# Shaping a nanobody against a Streptomyces regulator

The surface we will look at was mostly helical, with a short strand and some loops at its edge, and it mixed charged side chains with alanines and leucines. It belonged to our target, a helix-turn-helix transcriptional regulator from Streptomyces.

Target sequence: MIPASQPATSQTGPGAGRPAKLYRRSEREVGVSVPARQYELAGQLLADAVEESDSTGEPVRAVLFRKAAELGERLGAEAAAGVVDLLERHGFEPRREGDTVVLGNCPFHLLARKHVETVCGMNLHLLRGALATSGDTGYEACLSPAPGRCCVVLEPAS

Starting nanobody: EVQLVESGGGLVQPGGSLRLSCAASNFRMYSYYAYWVRQAPGKGLEWVSEIYGNSGRTKYPDSVKGRFTISRDNAKNTLYLQMNSLRPEDTAVYYCAAAENPRGGTSGDAFDYRGQGTLVTVSS

The two are predicted to dock like this:
């Protein structure tokens, strides 16, 4: 019995360029789209947020999102050729769809599937922090979830 | 703790001007859609300005457009509302508020954070 005969593969819905099933990820680091160090980064942000939340009484999501924005500020300060170039270097796979830049990969993709609100919020505030220090005022980071891509997109600022 | 603290309210004559400030603590204001909303006596909350995004794009309802200007200073983590050509119907408690997603158009939506407000009275 063949599982799921391929629907017309030319269109697997709006994400026709979609990929790469998530199961392709390997512990051997064969892909750079979701490197092990990005999960260490997520882990550090989460651990720092838990510790500060425990110490201050602030809601952990508020602390996490602030720390993600602070990390974004540091990354954006390194941008030399704008935010899209920064995102390419960090594995987000930016692509233009009309005037919108969508991200073909979310570095925390597996986490985002199971923890959408928390992980998409981390990415949103990270990207807003990066925009804030990059000097690139042509974009806004917005939540726009869709199958097969990161839930954060860059929309034109105007 | 996350805090929004408004200041700058007071008594002013019709036609006058006033500038409100909102100091934010323990979160990055620029990372949220930021609002001024107001509550007139006996009425619900009414939004009066929105600033959002890296570019600082602004929106206003028709009732204040051209008279009120929202702005922010990201280095000071502070939001401002410049109110000109004030009218008696602008009398209200003014609140600073923030949300991850847009809250335009209605006063009934929940905000992620809101201050305790500052009173503005426009009266002869």
């Amino acid at each position: 019995m063949i599982p799921a005969s391929q629907p017309a593969t030319s269109q697997t819905g709006p994400g026709a360029g979609r990929p790469a099933k998530l199961y392709r990820r390997s512990e051997r680091e064969v892909g750079v789209s979701v490197p092990a160090r990005q999960y260490e980064l997520a882990g550090q942000l989460l651990a720092d947020a838990v510790e500060e939340s425990d110490s201050t009484g602030e809601p952990v999501r508020a602390v996490l999102f602030r720390k993600a924005a602070e990390l974004g500020e540091r990354l954006g300060a390194e941008a030399a050729a704008g935010v899209v170039d920064l995102l390419e270097r960090h594995g987000f796979e930016p692509r233009r769809e009309g005037d919108t830049v969508v991200l073909g990969n979310c570095p925390f993709h597996l986490l985002a599937r199971k923890h959408v609100e928390t992980v998409c919020g981390m990415n949103l505030h990270l990207l807003r922090g990066a925009l804030a220090t990059s000097g690139d005022t042509g974009y806004e980071a917005c939540l726009s979830p869709a199958p097969g891509r990161c839930c954060v997109v860059l929309e034109p600022a105007s | 703790e996350v805090q929004l603290v408004e200041s700058g309210g007071g008594l002013v004559q019709p036609g006058g001007s006033l500038r409100l400030s909102c100091a934010a603590s323990n979160f990055r204001m620029y990372s949220y859609y930021a609002y001024w909303v107001r509550q007139a006596p006996g009425k619900g909350l009414e939004w009066v300005s929105e600033i959002y995004g890296n570019s600082g794009r602004t929106k206003y309802p028709d009732s204040v457009k051209g008279r009120f200007t929202i702005s922010r200073d990201n280095a000071k983590n502070t939001l401002y509302l410049q109110m000109n050509s004030l009218r008696p119907e602008d009398t209200a408690v003014y609140y600073c508020a923030a949300a991850e997603n847009p809250r335009g158009g209605t006063s009934g939506d929940a905000f992620d954070y809101r201050g305790q407000g500052t009173l503005v009275t426009v009266s002869s």

Every structure and binding outcome here was computed, and none was measured. Residues are numbered sequentially along each chain, without an antibody scheme. Each variant was made from the best design so far, which we will call the working design, and compared with it.

## 1. S55->G

Predicted binding was weaker with S55->G, in the binder's CDR2. The serine had hydrogen-bonded to target E140 through both side chain and backbone. Glycine removed the hydroxyl, a possible cost, but the variant could not be placed reliably on the target.

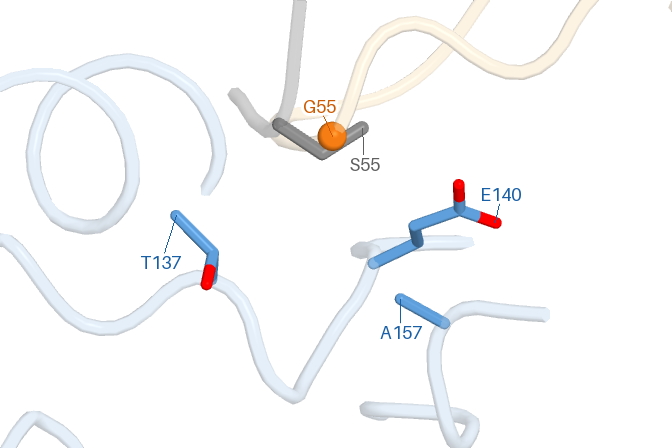
S55->G is shown with the old side chain in gray, the new residue in orange, and target T137, E140 and A157 in blue. Here and below, any dashes link polar atoms that lie close in one sampled model; the text counts only contacts that most of the models share.

## 2. S31->L

In CDR1, S31->L came out behind in the prediction. The serine's hydroxyl had bonded to target H125, and its backbone to target R128. No dependable pose emerged for leucine, which was perhaps too bulky and nonpolar for this spot.

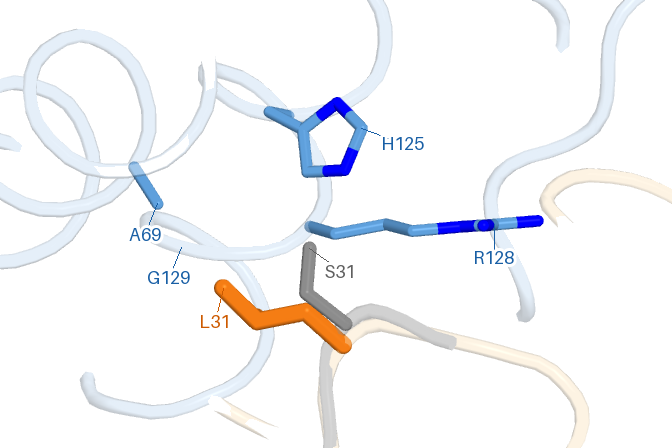
S31->L appears beside target A69, H125, R128 and G129.

## 3. Y32->L

Next door, Y32->L was predicted to destabilize the complex. The tyrosine had rested against target H125, and a branched side chain may be a poor substitute for a flat ring there. How the variant would sit remained uncertain.

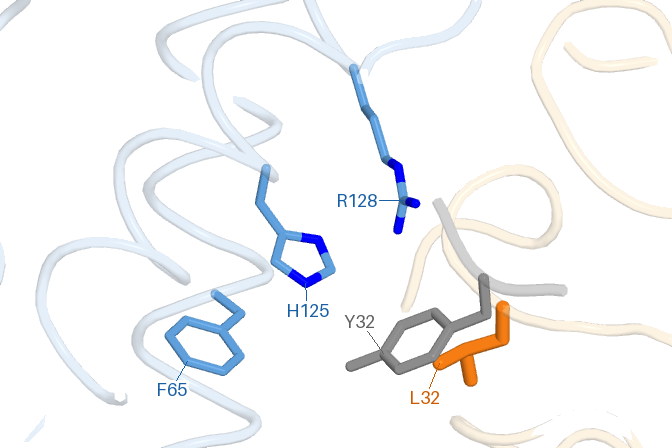
Y32->L is drawn with target F65, H125 and R128.

## 4. N101->Y

The CDR3 mutation N101->Y was inferior by the score. Asparagine had only grazed target L143, and the tyrosine variant had no clear placement, so the contacts did not explain the result.

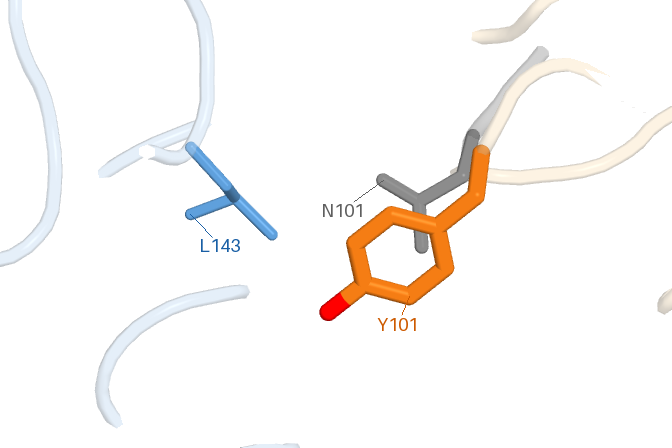
N101->Y is shown near target L143.

## 5. Y30->R

Y30->R, in CDR1, was predicted to be damaging, and the starting sequence remained the working design. Tyrosine had hydrogen-bonded to target E73 and lain against it, along with target G129 and A132. Arginine might seem a natural partner for glutamate, yet it gave no trustworthy pose. Those small helical residues may be better covered by a ring.

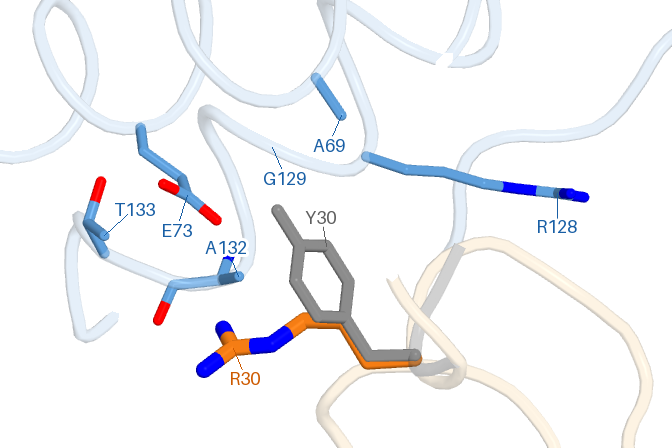
Y30->R is overlaid on the earlier pose, with target A69, E73, G129 and A132.

## 6. Y52->T

With Y52->T in CDR2, predicted binding was stronger, and this became the working design. Tyrosine had scarcely touched target E140, whereas threonine hydrogen-bonded to it, probably because the shorter side chain put a hydroxyl at a more useful distance. Binder N54 also gained packing against target R128, while binder R57 lost its packing against target A157.

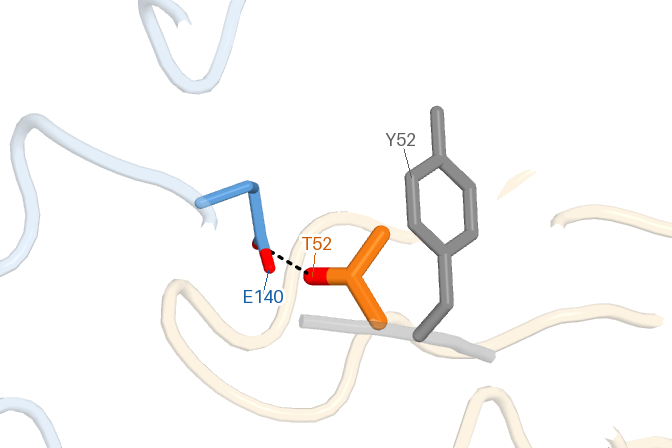
Y52->T appears next to target E140.

## 7. N54->M

N54->M, also in CDR2, came out far behind in the prediction. Asparagine had bonded to the target backbone at R128 and A141, touched target R128, L131 and E140, and bonded to E140 through its own backbone. Methionine has no amide to reproduce the side-chain bonds, and its binding mode was unresolved.

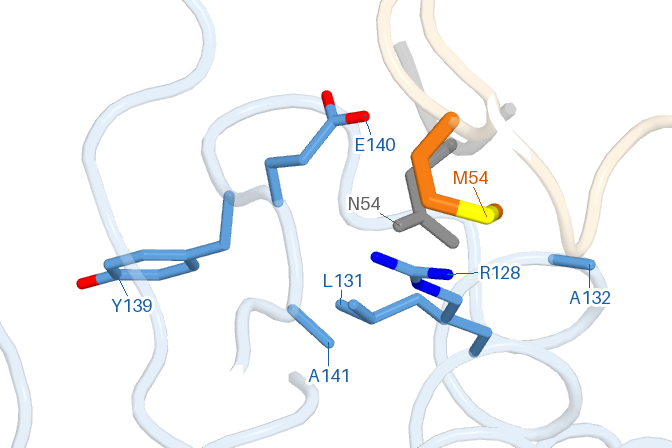
N54->M is shown among target R128, L131, E140 and A141.

## 8. E100->L

Predicted binding weakened with E100->L in CDR3. Leucine kept the packing against target L124 and the backbone bond to target R128, but merely leaned on target H125, where glutamate had made a hydrogen bond. Binder N54 also lost its bond to the R128 backbone. New packing, including binder S31 against H125, apparently did not repay those polar losses.

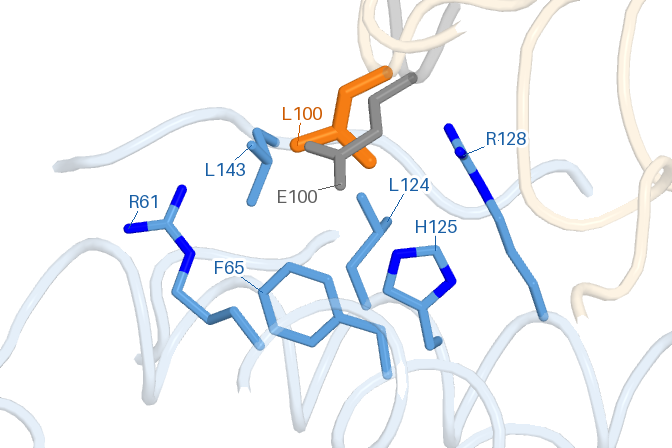
E100->L is drawn with target F65, L124, H125 and R128.

## 9. Y30->F

Y30->F was predicted to be advantageous and was carried forward alongside T52. Removing the hydroxyl cost the hydrogen bond to target E73, but the ring still covered target E73, R128, G129 and A132, and now reached A69. This suggested that the ring mattered more than its hydroxyl.

Elsewhere, binder E100 gained packing against target H125, binder R28 lost its salt bridge to target E70, and binder N54 lost its contacts with target R128.

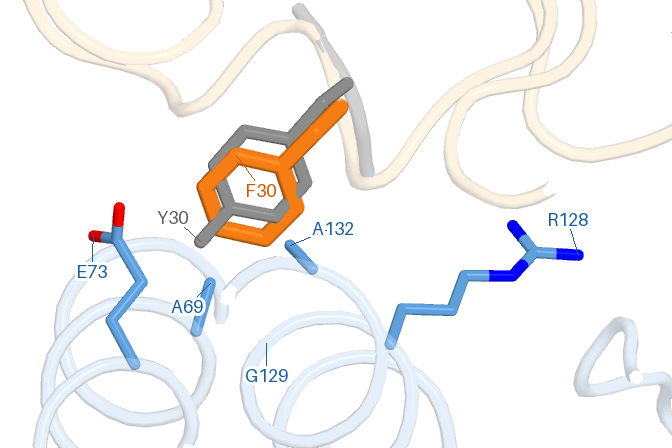
Y30->F appears against target A69, E73, R128, G129 and A132.

## 10. F30->T

At the same position, F30->T made predicted binding much weaker. Phenylalanine had spanned two helical stretches of the target, and threonine was presumably too small to do so, although it yielded no reliable structure to check.

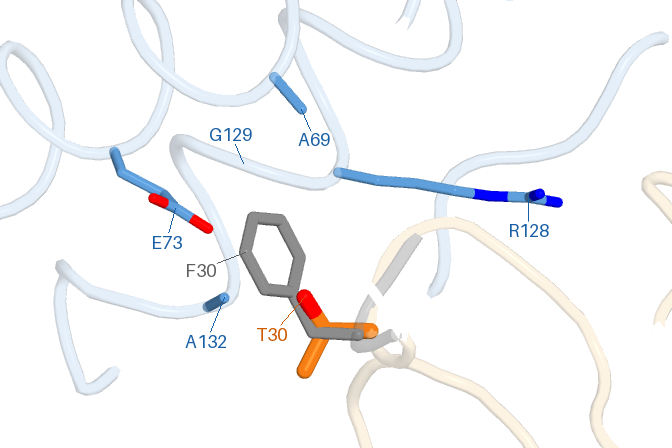
F30->T is shown with target A69, E73, R128, G129 and A132.

## 11. E100->K

The charge reversal E100->K was predicted to destabilize the complex severely. Glutamate had touched and hydrogen-bonded to target H125, with its backbone bonded to target R128. Lysine left the pose in doubt, and may have both lost the H125 bond and brought positive charge too near that arginine.

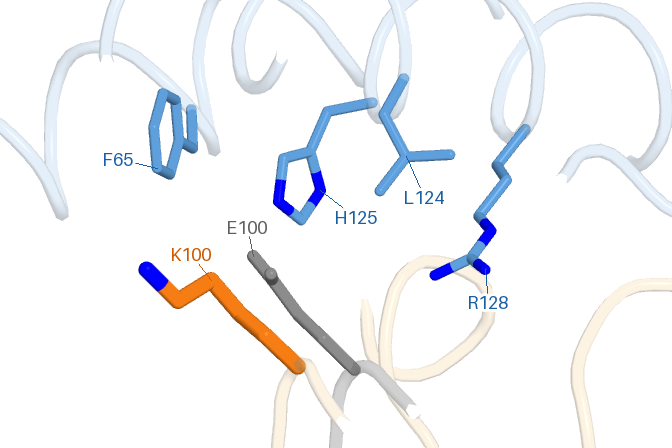
E100->K is drawn beside target F65, L124, H125 and R128.

## 12. N54->D

N54->D was far inferior by the score. In the working design, asparagine now lay against target L131 and bonded to the target backbone at D136 and Y139. Aspartate has nearly the same shape, but is charged and cannot donate hydrogen bonds to backbone carbonyls. That was a plausible cause, though the variant had no convincing pose.

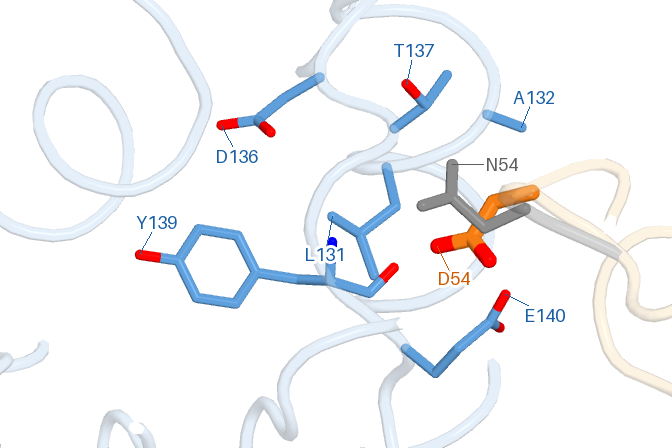
N54->D is laid onto the earlier pose, near target L131, D136, Y139 and E140.

## 13. R28->Y

In CDR1, R28->Y was predicted to be highly damaging. Arginine had stretched over target A69 and E70 and formed a salt bridge with target E73. The tyrosine variant could not be positioned with confidence, and this acidic stretch of helix probably favored a positive partner.

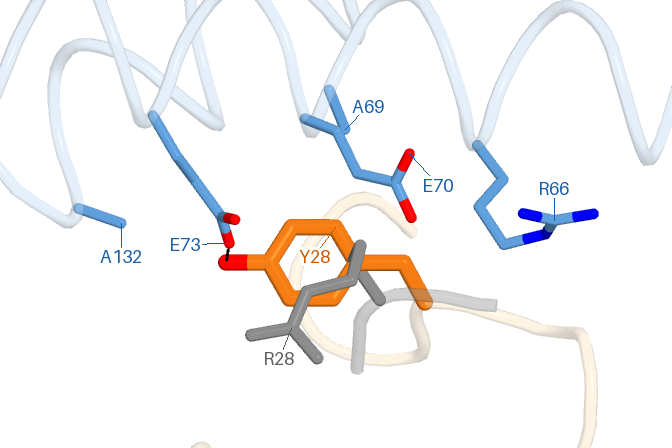
R28->Y appears with target R66, A69, E70 and E73.

## 14. S55->G

Made on the current working design, S55->G came out far ahead in the prediction and was kept. Serine had touched and hydrogen-bonded to target E140, while glycine made no lasting contact with the target.

Other contacts shifted too. Binder R28 gained packing against target E73, and the backbone bond of binder S31 moved from target R128 to H125. Binder F30 lost its packing against target E73 and A132, and binder E1 came near the like-charged target E58.

These shifts did not readily explain so large a gain, though glycine may have let the loop settle differently. Remember that the same mutation fell behind in variant 1, before T52 and F30 were present. No variant separated their roles in this reversal.

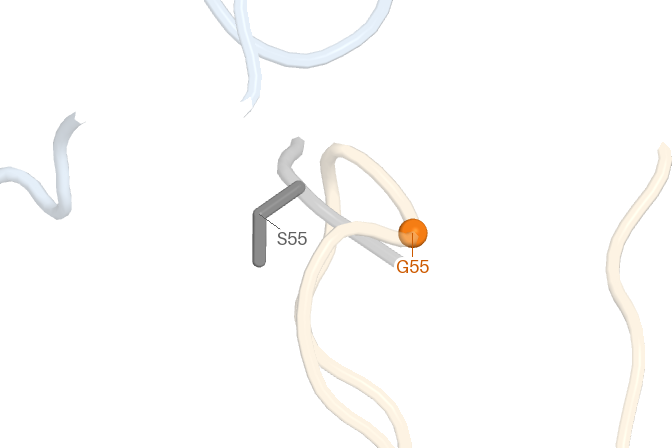
S55->G is shown with the old binder laid onto the new pose and no target residue close enough to draw.

## 15. N54->A

Predicted binding fell sharply with N54->A. Alanine still touched target L131 but lost the bonds to the target backbone at D136 and Y139, which pointed to the amide as the valuable part. Binder F30 gained packing, while binder R28 and S31 lost contacts.

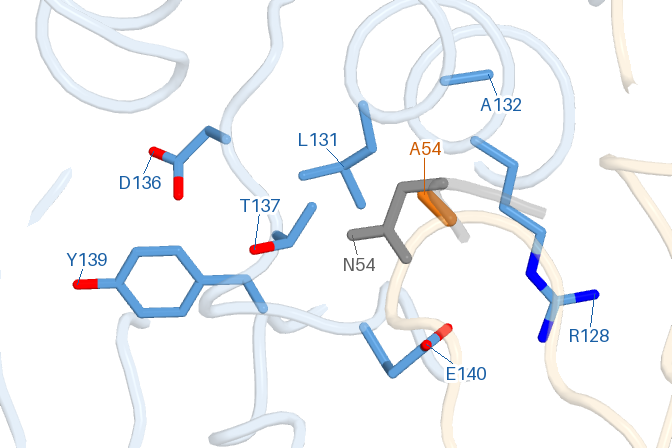
N54->A is drawn among target R128, L131, D136 and Y139.

## 16. N54->L

N54->L was predicted to destabilize the complex greatly. Leucine is close to asparagine in size, but its side chain cannot hydrogen-bond to the target backbone at D136 and Y139. With no secure pose for the variant, that explanation remained an inference.

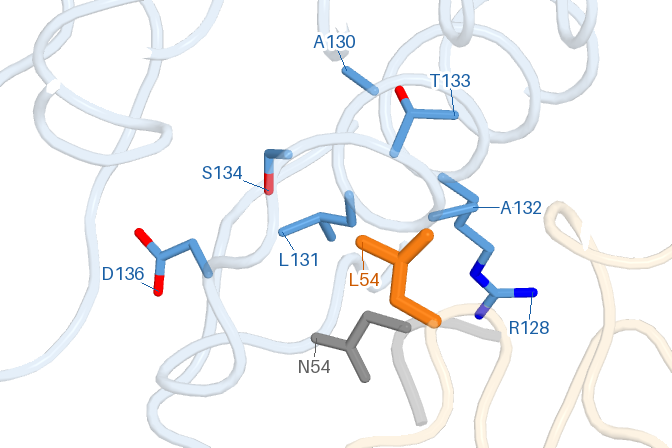
N54->L is overlaid on the earlier pose, with target R128, L131, A132 and D136.

## What the target asked of a binder

The best design was variant 14, carrying Y30->F, Y52->T and S55->G. It came out far ahead of the start in the prediction, with a confidently modelled interface.

Final nanobody: EVQLVESGGGLVQPGGSLRLSCAASNFRMFSYYAYWVRQAPGKGLEWVSEITGNGGRTKYPDSVKGRFTISRDNAKNTLYLQMNSLRPEDTAVYYCAAAENPRGGTSGDAFDYRGQGTLVTVSS

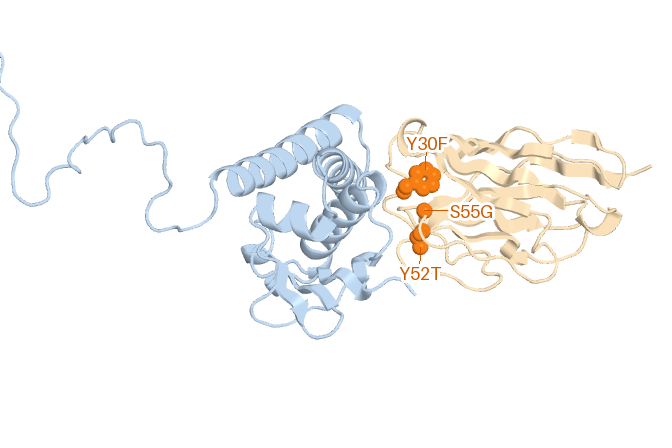
The whole final complex is shown with the target in pale blue, the binder in pale orange, and side chains that differ from the start as orange spheres.

So what should you take away? The predictions consistently favored asparagine at binder position 54, where an amide could bond to the target backbone. Hydrophobic, small and acidic replacements all fared much worse. Nearby, they preferred threonine to tyrosine at 52, facing target E140, and glycine at 55, though only in the background containing T52 and F30.

Along the target's helices, the predictions favored a positive binder R28 opposite target E73. Around target H125 and R128, they favored the binder's small polar S31, aromatic Y32 and acidic E100. Binder position 30 did best with an aromatic ring, preferably phenylalanine, although F30 was not among the final model's main contacts.

They argued against leucine at binder positions 31, 32 and 100, positive charge at 30 or 100, threonine at 30, and tyrosine at 28 or 101. They also suggested that a mutation rejected in one background can be worth trying in another.